# Designing a minibinder against the PrcB C-terminal domain-containing protein

The target is the PrcB C-terminal domain-containing protein from unclassified Microbacterium.

Target sequence: MPFGEAYTFEDIGEAGGPAWKVTIDQPRDMSAEILAAAVEKYGDDESYLAPSRPEAGTTFVGYTGTLERLLDTPMAPGYDLELAVVGSDGNTYNAIAFGVGGPEENIVNIAEMYAPATARFSDVQVVPEGVTAGQVLVTMRNTGERIYFGTPPAS

Starting binder sequence: SRANGLTLEEIRKIFKKLIDEIDDEEELSRKFLEEFEKLSESNEAFRRFFFFVRDRKLSRNDAKRGLIFIEDVLN

The two are predicted to dock like this:
């Protein structure tokens, strides 16, 4: 799936069918913008700024996207959708960067949604310095359906 | 505001003490998640977050970032 294009995940069960319409934007190194936002919010308070810097040898790689709930049953999107960054090193990164504020709400913090609700979200991962993200993997937990957004790295 | 009958200041003291006084990262991870689980019993945002982290091994930096998350939810 190209970045910025929507994919519709289906759910199973009695009220199944189209459940989530998802877009994923191009990932980027967010390290500088996350620190800048922390400085704006906390000033020079090192107890807040230090955790807002990536550890030595790592960076914060993040992306944004959109969610649309297509079923009228309530669901928190993080319970249905698993997100991971696919790095240029071929590794998959799906650890949550705790307390690190991206430009949108973290998907795990989005409350229950019903059709026709929409939300923007962000996801931030800690990756080794020099690793870029060419893809995002989205998995629908109930069905196991896996969709790669973006282009595989050239071999 | 409050979670599990505690003020934000009381909660901050509990988690900061764990982060500052427990040297072993595995022990810190277990104790942090144990205390966080108590918060999750009375707060839906913490309950959702606990669902994702309950089986993870947290680093010390994860615990520090987790305290910032707690503060953001309750502020």
């Amino acid at each position: 799936m190209p970045f910025g294009e929507a994919y519709t995940f289906e759910d199973i069960g009695e009220a199944g069918g189209p459940a989530w319409k998802v877009t994923i934007d191009q990932p980027r190194d967010m390290s500088a913008e996350i620190l800048a936002a922390a400085v704006e919010k906390y000033g020079d308070d090192e107890s807040y700024l230090a955790p807002s810097r990536p550890e030595a040898g790592t960076t914060f790689v993040g992306y944004t996207g959109t969610l649309e709930r297509l079923l009228d049953t309530p669901m928190a999107p993080g319970y249905d959708l698993e997100l991971a960054v696919v790095g240029s090193d071929g590794n998959t990164y799906n650890a949550i960067a705790f307390g690190v504020g991206g430009p949108e709400e973290n998907i795990v913090n989005i409350a229950e949604m019903y059709a026709p609700a929409t939300a923007r979200f962000s996801d931030v991962q800690v990756v080794p310095e020099g690793v870029t993200a060419g893809q995002v993997l989205v998995t629908m937990r109930n069905t196991g359906e896996r969709i790669y957004f973006g282009t595989p790295p050239a071999s | 505001s409050r979670a599990n009958g505690l003020t934000l200041e009381e909660i901050r003291k509990i988690f900061k003490k764990l982060i500052d006084e427990i040297d072993d990262e595995e022990e810190l991870s277990r104790k942090f998640l144990e205390e966080f689980e108590k918060l999750s019993e009375s707060n839906e945002a913490f309950r959702r977050f606990f669902f994702f982290v309950r089986d993870r091994k947290l680093s010390r930096n994860d615990a520090k970032r987790g305290l910032i998350f707690i503060e953001d939810v309750l502020n």

Every structure and every binding outcome described here is computed rather than measured, so experiments could give a different picture.

## 1. Arg47 to Ile with Glu71 to Ile

Arg47 to Ile together with Glu71 to Ile, binding outlook: likely negative, by a plain margin. The parent remains the starting design. In that parent, Arg47 sits on the binder's helix 3 and only grazes the target's Tyr79. Glu71, on helix 4, does more: it hydrogen-bonds to the target's Tyr48 and rests against it. With both isoleucines in place, the model no longer settles on a reliable placement of the binder, so no new contacts can be read. An isoleucine side chain cannot hydrogen-bond, so the lost partner for Tyr48 is a plausible contributor. Since the two changes arrive together, neither can be blamed alone.

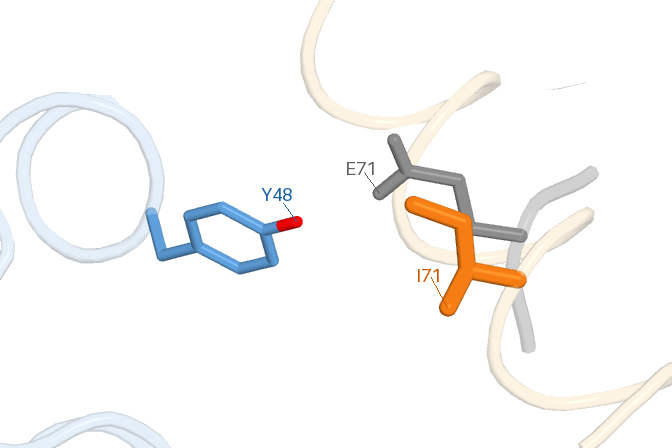
Close-up of Glu71 to Ile on the binder, with the old side chain in gray, the new one in orange and the target's Tyr48 in blue. Only one of the repeated predictions is pictured each time, with dashes for its possible hydrogen bonds; only those that persist from model to model count as bonds in the text.

## 2. Arg48 to Ile

Arg48 to Ile on the binder: predicted binding down versus the parent, again plainly. The starting design is kept. Arg48 lies on helix 3 and does two jobs there. Its side chain packs against the target's Tyr79 and Ala111, and it also hydrogen-bonds to the backbone of the target's Asn109. Isoleucine could in principle supply greasy contact, but it has neither the charge nor the hydrogen-bonding groups of arginine. The variant has no trustworthy modelled pose, so what the isoleucine would touch is unknown. The likely reading is that this spot needs a side chain that is both long and polar, able to lie along Tyr79 while still reaching a backbone group.

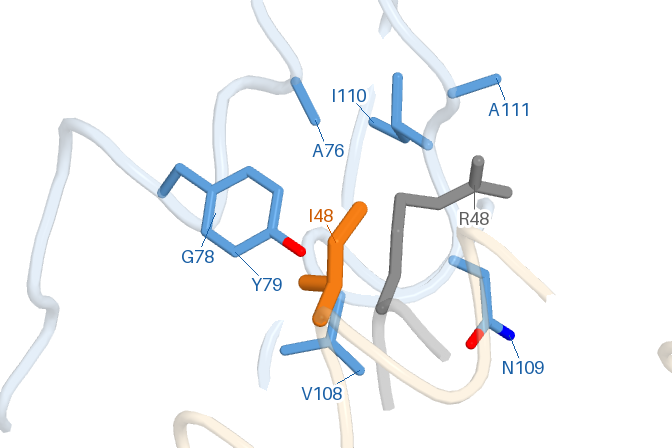
Close-up of Arg48 to Ile on the binder, with the target's Tyr79, Asn109 and Ala111 among the residues drawn.

## 3. Arg65 to Lys with Gly66 to Arg

Computed Arg65 to Lys with Gly66 to Arg versus the parent; the outcome is strongly negative for binding. Neither change is carried forward. Arg65 is on helix 4, where it hydrogen-bonds to the backbone of the target's Pro51 and packs on Phe60, Phe98 and Val100. Its neighbor Gly66 makes only slight contact with Phe98. Lysine keeps the positive charge of arginine but has a smaller polar head, while the change at 66 puts a long, charged side chain where there was none. Either could do harm, and the pair cannot be separated. The modelled pose is too uncertain to show which contacts give way.

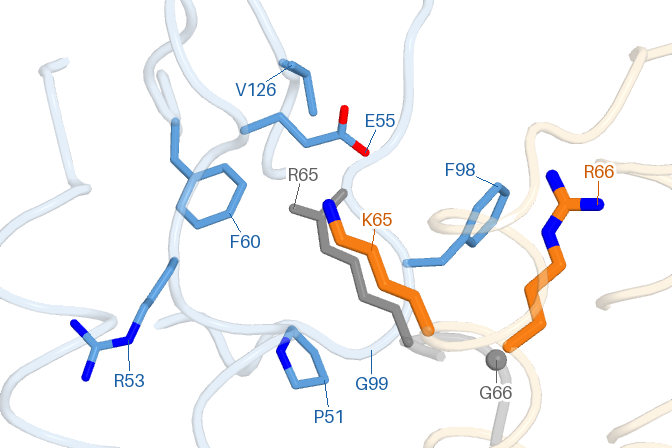
Close-up of Arg65 to Lys and Gly66 to Arg on the binder, with the target's Pro51, Phe60 and Phe98 among the residues drawn.

## 4. Phe52 to Gln with Asp62 to Glu

The variant with Phe52 to Gln and Asp62 to Glu shows improved predicted binding to the target, by a plain margin. It becomes the new parent, carrying Gln52 and Glu62. Phe52, on helix 3, packs on the target's Gly78, Ile96 and Val108. Gln52 still packs on Val108 but trades the rest for a hydrogen bond to the backbone of Gly78. On helix 4, Asp62 packs on Phe98, and Glu62 makes only a weak contact there. Elsewhere, the binder's Phe51 now also packs on the target's Arg141, and Ser59 picks up a hydrogen bond to Glu55. The new polar contact at 52 is the likeliest source of the gain, because the contact at 62 weakens, but the two changes are not tested apart here.

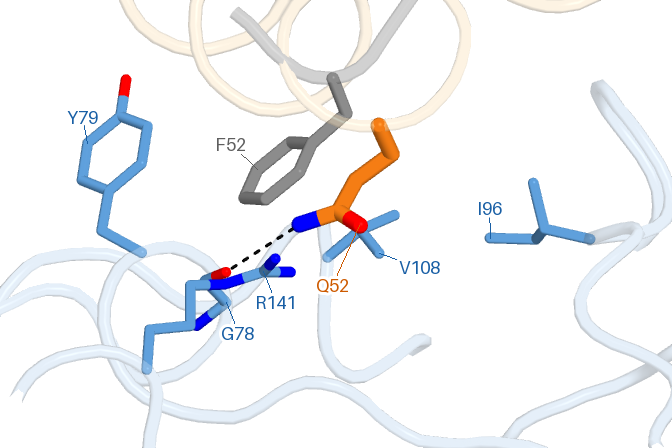
Close-up of Phe52 to Gln on the binder, with the target's Gly78, Ile96 and Val108 among the residues drawn.

## 5. Asn61 to Val with Glu62 to Leu

Asn61 to Val together with Glu62 to Leu, binding outlook: likely negative, and by a large margin. The parent with Gln52 and Glu62 stays. Asn61 sits near the start of helix 4, where it packs on the target's Glu55 and hydrogen-bonds to it. Glu62, next along the helix, barely meets Phe98. The variant swaps two polar side chains for two greasy ones. Valine has no side-chain group to offer Glu55, which may explain part of the fall. The model gives no dependable pose for the variant, so the share owed to each change stays open.

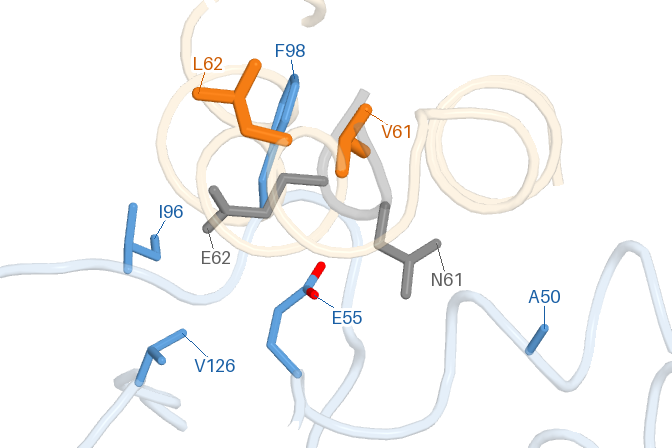
Close-up of Asn61 to Val and Glu62 to Leu on the binder, laid onto the earlier design's pose, with the target's Glu55 and Phe98 among the residues drawn.

## 6. Phe51 to Met with Ile68 to Met

Phe51 to Met with Ile68 to Met on the binder: predicted binding down versus the parent, plainly so. Neither methionine is kept. Phe51, on helix 3, packs on the target's Tyr79 and Arg141, and Met51 holds no lasting contact with the target at all. On helix 4, Ile68 packs on Tyr48 and Pro51, and Met68 keeps both while adding Tyr42. Two other contacts go: Arg48 no longer packs on Ile110, and Asp72 loses its hydrogen bond to Tyr42. The contacts at 68 hold up and those at 51 vanish, so the loss of the aromatic ring at 51 is the more likely cause, though the pairing leaves some doubt.

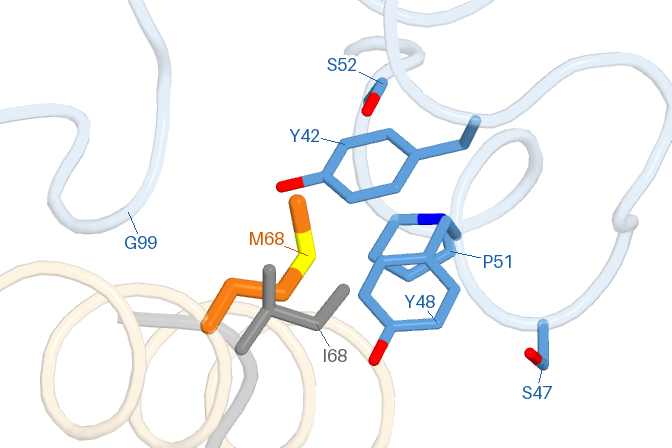
Close-up of Ile68 to Met on the binder, with the target's Tyr42, Tyr48 and Pro51 among the residues drawn.

## 7. Ile68 to Val

Computed Ile68 to Val versus the parent; the outcome is flat for binding. The parent keeps Ile68. This change shortens the same helix 4 side chain on its own. Val68 still packs on the target's Tyr48 but no longer reaches Pro51, and the binder's Asp72 again loses its hydrogen bond to Tyr42. Valine is greasy like isoleucine, only smaller, so keeping the contact with Tyr48 may be enough here. The contacts that disappear appear to carry little weight in the prediction.

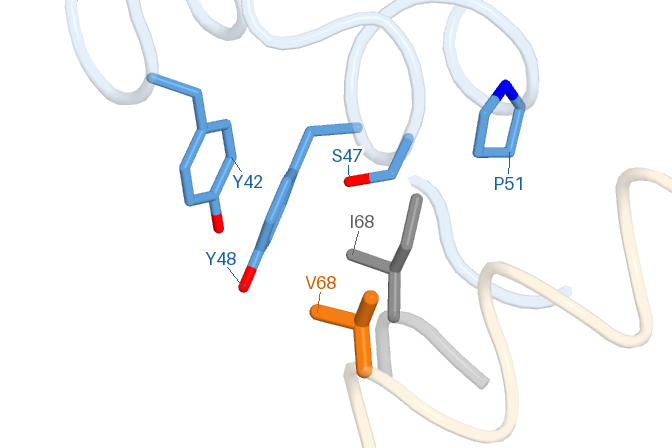
Close-up of Ile68 to Val on the binder, with the target's Tyr48 and Pro51 among the residues drawn.

## 8. Glu71 to Pro

The Glu71 to Pro variant shows sharply reduced predicted binding to the target. The parent is unchanged. Glu71 lies on helix 4 and hydrogen-bonds to the target's Tyr48. Proline cannot make that bond through its side chain, and it is also a poor fit inside a helix, because its ring ties up the backbone nitrogen. The damage therefore probably goes beyond one lost contact to the helix that carries several others. No confident placement comes out of the model, so this stays an inference.

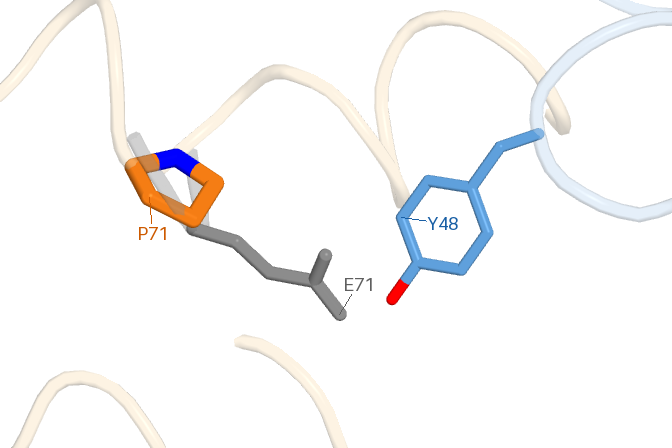
Close-up of Glu71 to Pro on the binder, with the target's Tyr48 drawn.

## 9. Phe32 to Met with Phe51 to Tyr

Phe32 to Met together with Phe51 to Tyr, binding outlook: likely negative, by a large margin. Both phenylalanines stay in the parent. Phe32, on helix 2, has no steady contact with the target at this stage. Phe51, on helix 3, packs on the target's Tyr79 and Arg141. Tyrosine keeps the aromatic ring and adds a hydroxyl, so the loss of aromaticity cannot be the explanation at 51. The added polar group may be unwelcome, or the change at 32 may matter more. With no reliable pose to inspect, the contacts do not settle it.

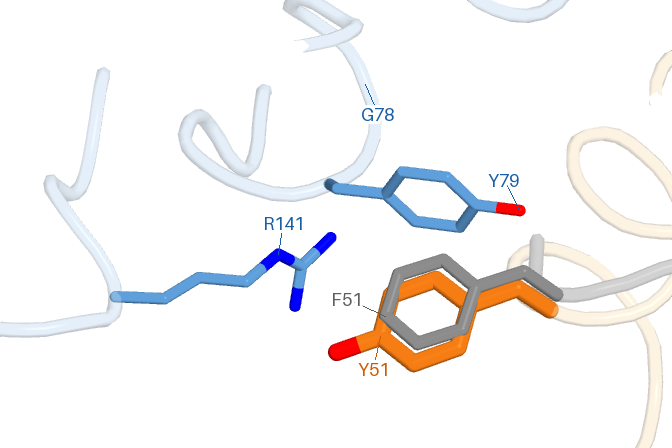
Close-up of Phe51 to Tyr on the binder, with the target's Gly78, Tyr79 and Arg141 drawn.

## 10. Phe49 to Gln

Phe49 to Gln on the binder: predicted binding up versus the parent, and by a large margin. The variant becomes the new parent, with Gln49 joining Gln52 and Glu62. Position 49 is on helix 3, where Phe49 packs on the target's Phe98 and Val108. Gln49 keeps both contacts and adds a hydrogen bond to Asn109. The surroundings shift as well: the binder's Phe36 now packs on Phe98 and Val53 on Ala97, while Arg56 moves its hydrogen bond from the backbone of Ile96 to that of Ala95. Arg48 gives up its bond to the backbone of Asn109, and Ser59 its bond to Glu55. The likely advantage of glutamine is that its uncharged polar end can pair with Asn109 without giving up the packing.

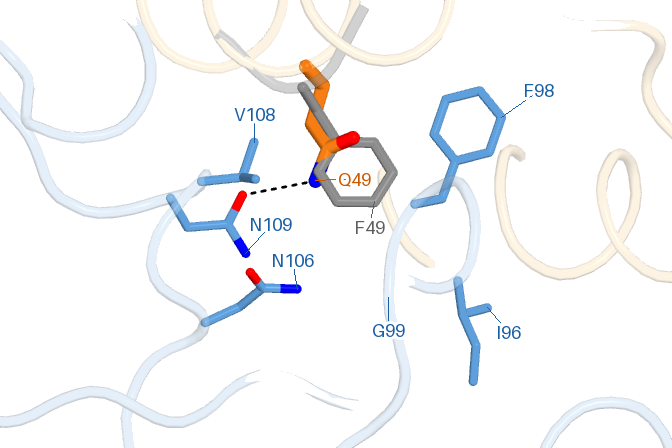
Close-up of Phe49 to Gln on the binder, with the target's Phe98, Val108 and Asn109 among the residues drawn.

## 11. Gln49 to Tyr

Computed Gln49 to Tyr versus the parent; the outcome is negative for binding, by a plain margin. Gln49 stays. Tyr49 packs on the target's Phe98, Val108 and Asn109, so it touches more than glutamine does, but the hydrogen bond to Asn109 is gone. Nearby, Arg48 gains hydrogen bonds to the backbone of Val108 and Asn109 and stops packing on Ala76. More contact does not bring a better prediction. As with the original phenylalanine, an aromatic ring here seems to be a poorer match than a side chain that bonds with Asn109.

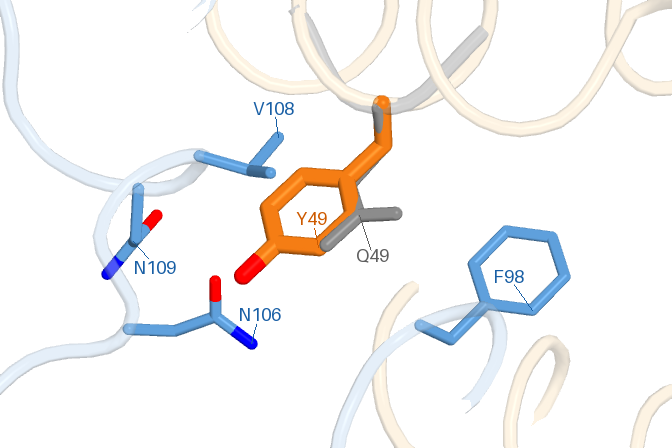
Close-up of Gln49 to Tyr on the binder, with the target's Phe98, Val108 and Asn109 among the residues drawn.

## 12. Arg56 to Lys

The Arg56 to Lys variant shows essentially unchanged predicted binding to the target. The parent keeps Arg56. This residue sits in the loop between helices 3 and 4, where it hydrogen-bonds to the backbone of the target's Ala95 and packs on Ala97. Lys56 keeps the hydrogen bond and loses the packing, and Asn61 drops its bond to Glu55. Both side chains are long and positively charged, which is probably why the swap is tolerated.

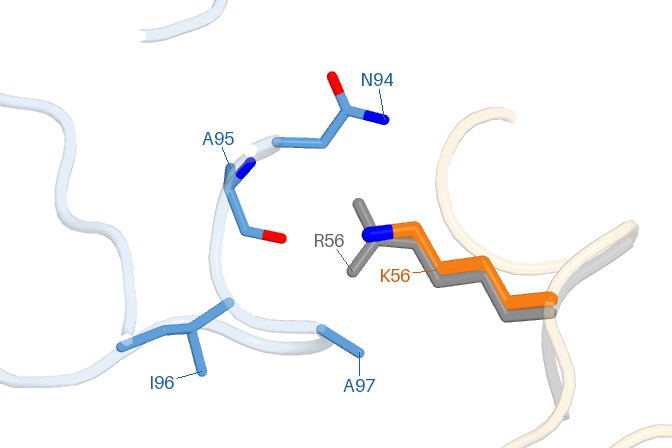
Close-up of Arg56 to Lys on the binder, with the target's Ala95 and Ala97 among the residues drawn.

## 13. Gln49 to Glu with Gln52 to Arg

Gln49 to Glu together with Gln52 to Arg, binding outlook: likely negative, by a plain margin. Both glutamines remain in the parent. Glu49 hydrogen-bonds to the backbone of the target's Phe98 and packs on that residue, but loses Val108 and the bond to Asn109. Arg52 keeps its packing on Val108 and exchanges its bond to the backbone of Gly78 for bonds to the backbone of Ala95 and Ile96. Arg48 gains backbone bonds at Val108 and Asn109 but stops packing on Ala76 and Ile110, and Asn61 loses Glu55. Hydrogen bonds are plentiful in this variant, so their number is not the issue. Charged groups may suit this patch less well than neutral amides, though the changes are not separated.

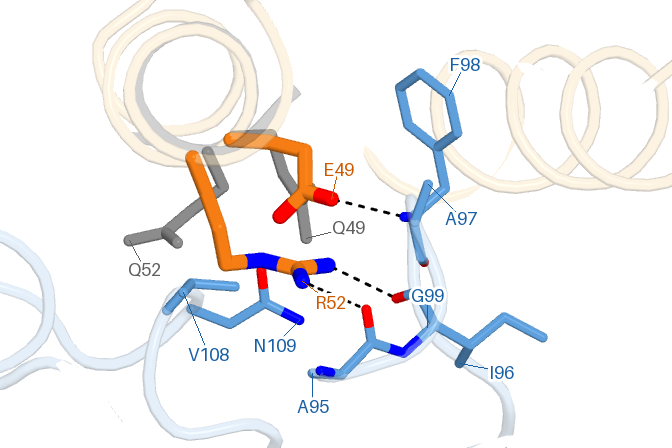
Close-up of Gln52 to Arg and Gln49 to Glu on the binder, with the target's Ala95, Ile96, Phe98 and Asn109 among the residues drawn.

## 14. Glu62 to Asp

Glu62 to Asp on the binder: predicted binding up versus the parent, by a plain margin. Asp62 is carried forward alongside Gln49 and Gln52, which returns this helix 4 position to its starting residue. In the parent, Glu62 packs on the target's Ala97, and Asp62 does the same. The charge is also the same, and only the length of the side chain differs. The contacts do not explain the gain. A shorter acid may simply fit better beside a residue as small as alanine.

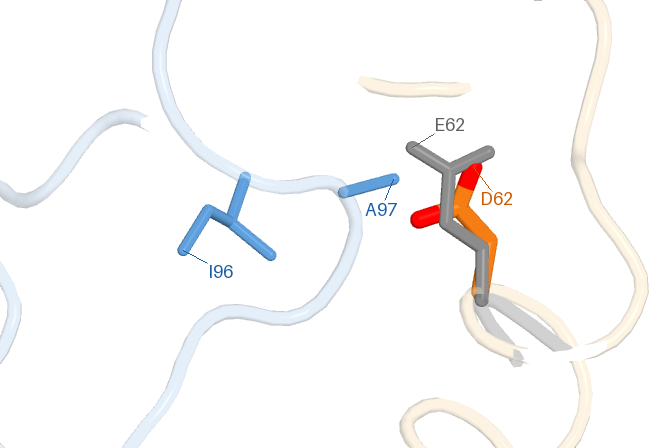
Close-up of Glu62 to Asp on the binder, with the target's Ile96 and Ala97 drawn.

## 15. Glu71 to Asp

Computed Glu71 to Asp versus the parent; the outcome is flat for binding. Glu71 stays. On helix 4, Glu71 both hydrogen-bonds to the target's Tyr48 and packs on it. Asp71, one carbon shorter, keeps the bond and loses the packing, while Lys64 gains contact with Pro51. The bond to Tyr48 is probably the part that counts, since the variant that preserves it holds its level.

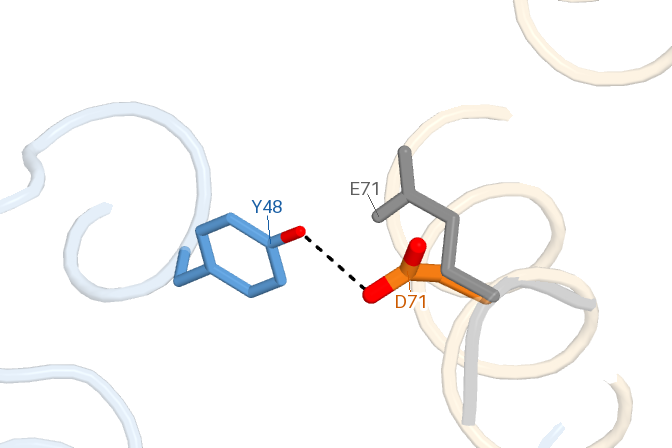
Close-up of Glu71 to Asp on the binder, with the target's Tyr48 drawn.

## 16. Val53 to Gly

The Val53 to Gly variant shows sharply reduced predicted binding to the target. Val53 remains in the parent. On helix 3, Val53 packs on the target's Ala97 and Phe98, and Gly53 scarcely meets either. The surroundings rearrange too: Arg48 loses the hydrogen bond its own backbone makes to Tyr79, Gln49 loses Asn109, and Arg56 loses the backbone of Ala95. New contacts from Leu33 to Phe98 and from Gln49 to Ala97 do not make up for this. Glycine has no side chain to fill the space and makes a helix more flexible, so both effects may contribute.

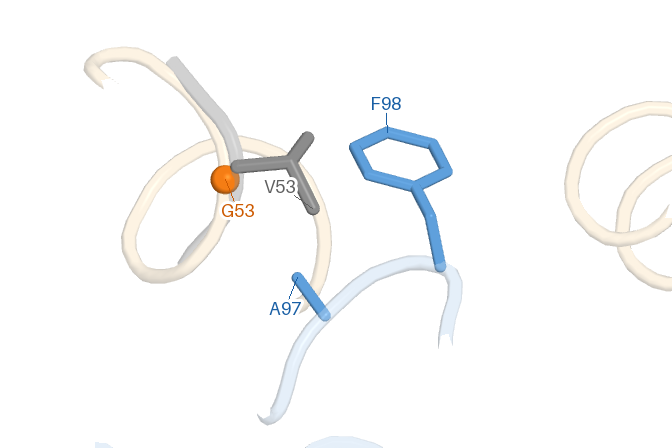
Close-up of Val53 to Gly on the binder, with the target's Ala97 and Phe98 drawn.

## 17. Arg47 to Glu

Arg47 to Glu, binding outlook: likely neutral. Arg47 is kept. This helix 3 residue only brushes the target's Tyr79, and Glu47 does the same even though its charge is reversed. Nearby, the binder's Glu44 loses its hydrogen bond to Tyr79. A side chain with so little contact probably has little influence whatever its charge.

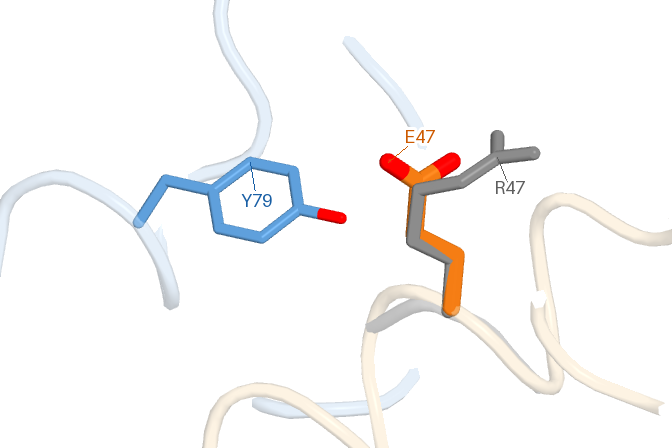
Close-up of Arg47 to Glu on the binder, with the target's Tyr79 drawn.

## 18. Arg65 to Trp

Arg65 to Trp on the binder: predicted binding far down versus the parent. Arg65 stays. In this parent, it hydrogen-bonds from helix 4 to the backbone of the target's Pro51 and packs on Ile96. Trp65 keeps that bond and spreads over Pro51, Ser52, Ile96, Val100 and Gly101. Around it, however, Ile68 loses Pro51, Asp72 loses its bond to Tyr42, and the backbone of Arg48 loses its bond to Tyr79. The bulk of tryptophan may disturb its neighbors by more than its own extra contact returns.

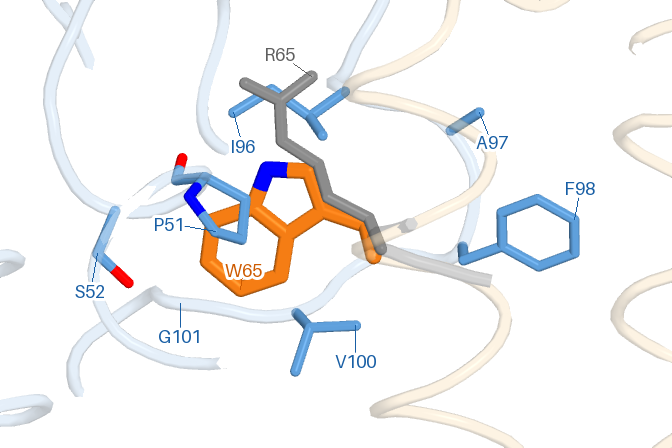
Close-up of Arg65 to Trp on the binder, with the target's Pro51, Ile96 and Val100 among the residues drawn.

## The final design

The overall best is the variant from section 14. It differs from the starting design at two positions, Gln49 and Gln52, and is predicted to bind far better, with a confidently modelled interface.

Final binder sequence: SRANGLTLEEIRKIFKKLIDEIDDEEELSRKFLEEFEKLSESNEAFRRQFFQVRDRKLSRNDAKRGLIFIEDVLN

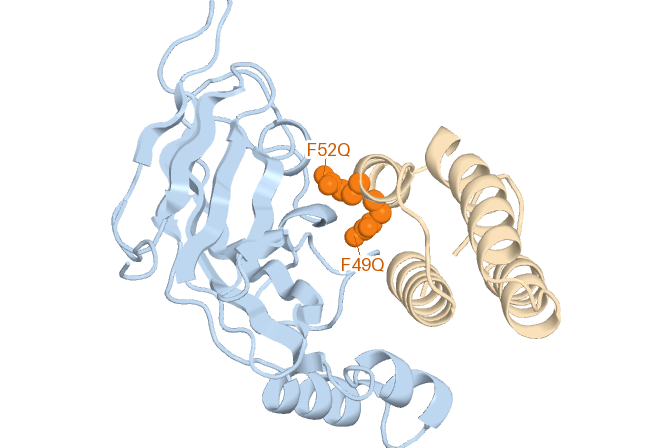
The whole final complex, with the target in pale blue, the binder in pale orange and the side chains that differ from the start as orange spheres.

## What this target wants from a binder

The predictions favor a helix 3 that mixes polar and greasy side chains. At 49, a neutral glutamine that packs on the target's Phe98 and Val108 and bonds to Asn109 does better than phenylalanine or tyrosine. Glutamine is also favored at 52, beside Gly78 and Val108, though its gain arrives with a change at 62. Charged replacements at 49 and 52, tried only as a pair, do worse. Arginine is favored at 48, against Tyr79 and its neighbors, and valine at 53, against Ala97 and Phe98. Phenylalanine looks best at 51, with the caution that its replacements were always paired with another change.

On helix 4, arginine at 65 is favored: tryptophan is far worse, and so is lysine when combined with a change at 66. Position 71 wants an acid to bond with Tyr48, and either length serves. Position 68 needs a greasy side chain against Tyr48, with isoleucine and valine about equal. Aspartate is preferred to glutamate at 62. Asn61, facing Glu55, is best left polar, although that evidence comes from a double change. In the loop, position 56 accepts either arginine or lysine, and position 47 matters little on its own.

What the predictions advise against is proline or glycine within the contacting helices, greasy replacements for the polar side chains that bond to the target, and extra bulk added for the sake of contact. Trp65 and Tyr49 both touch more of the target than the residues they replace, and both are predicted to bind less well.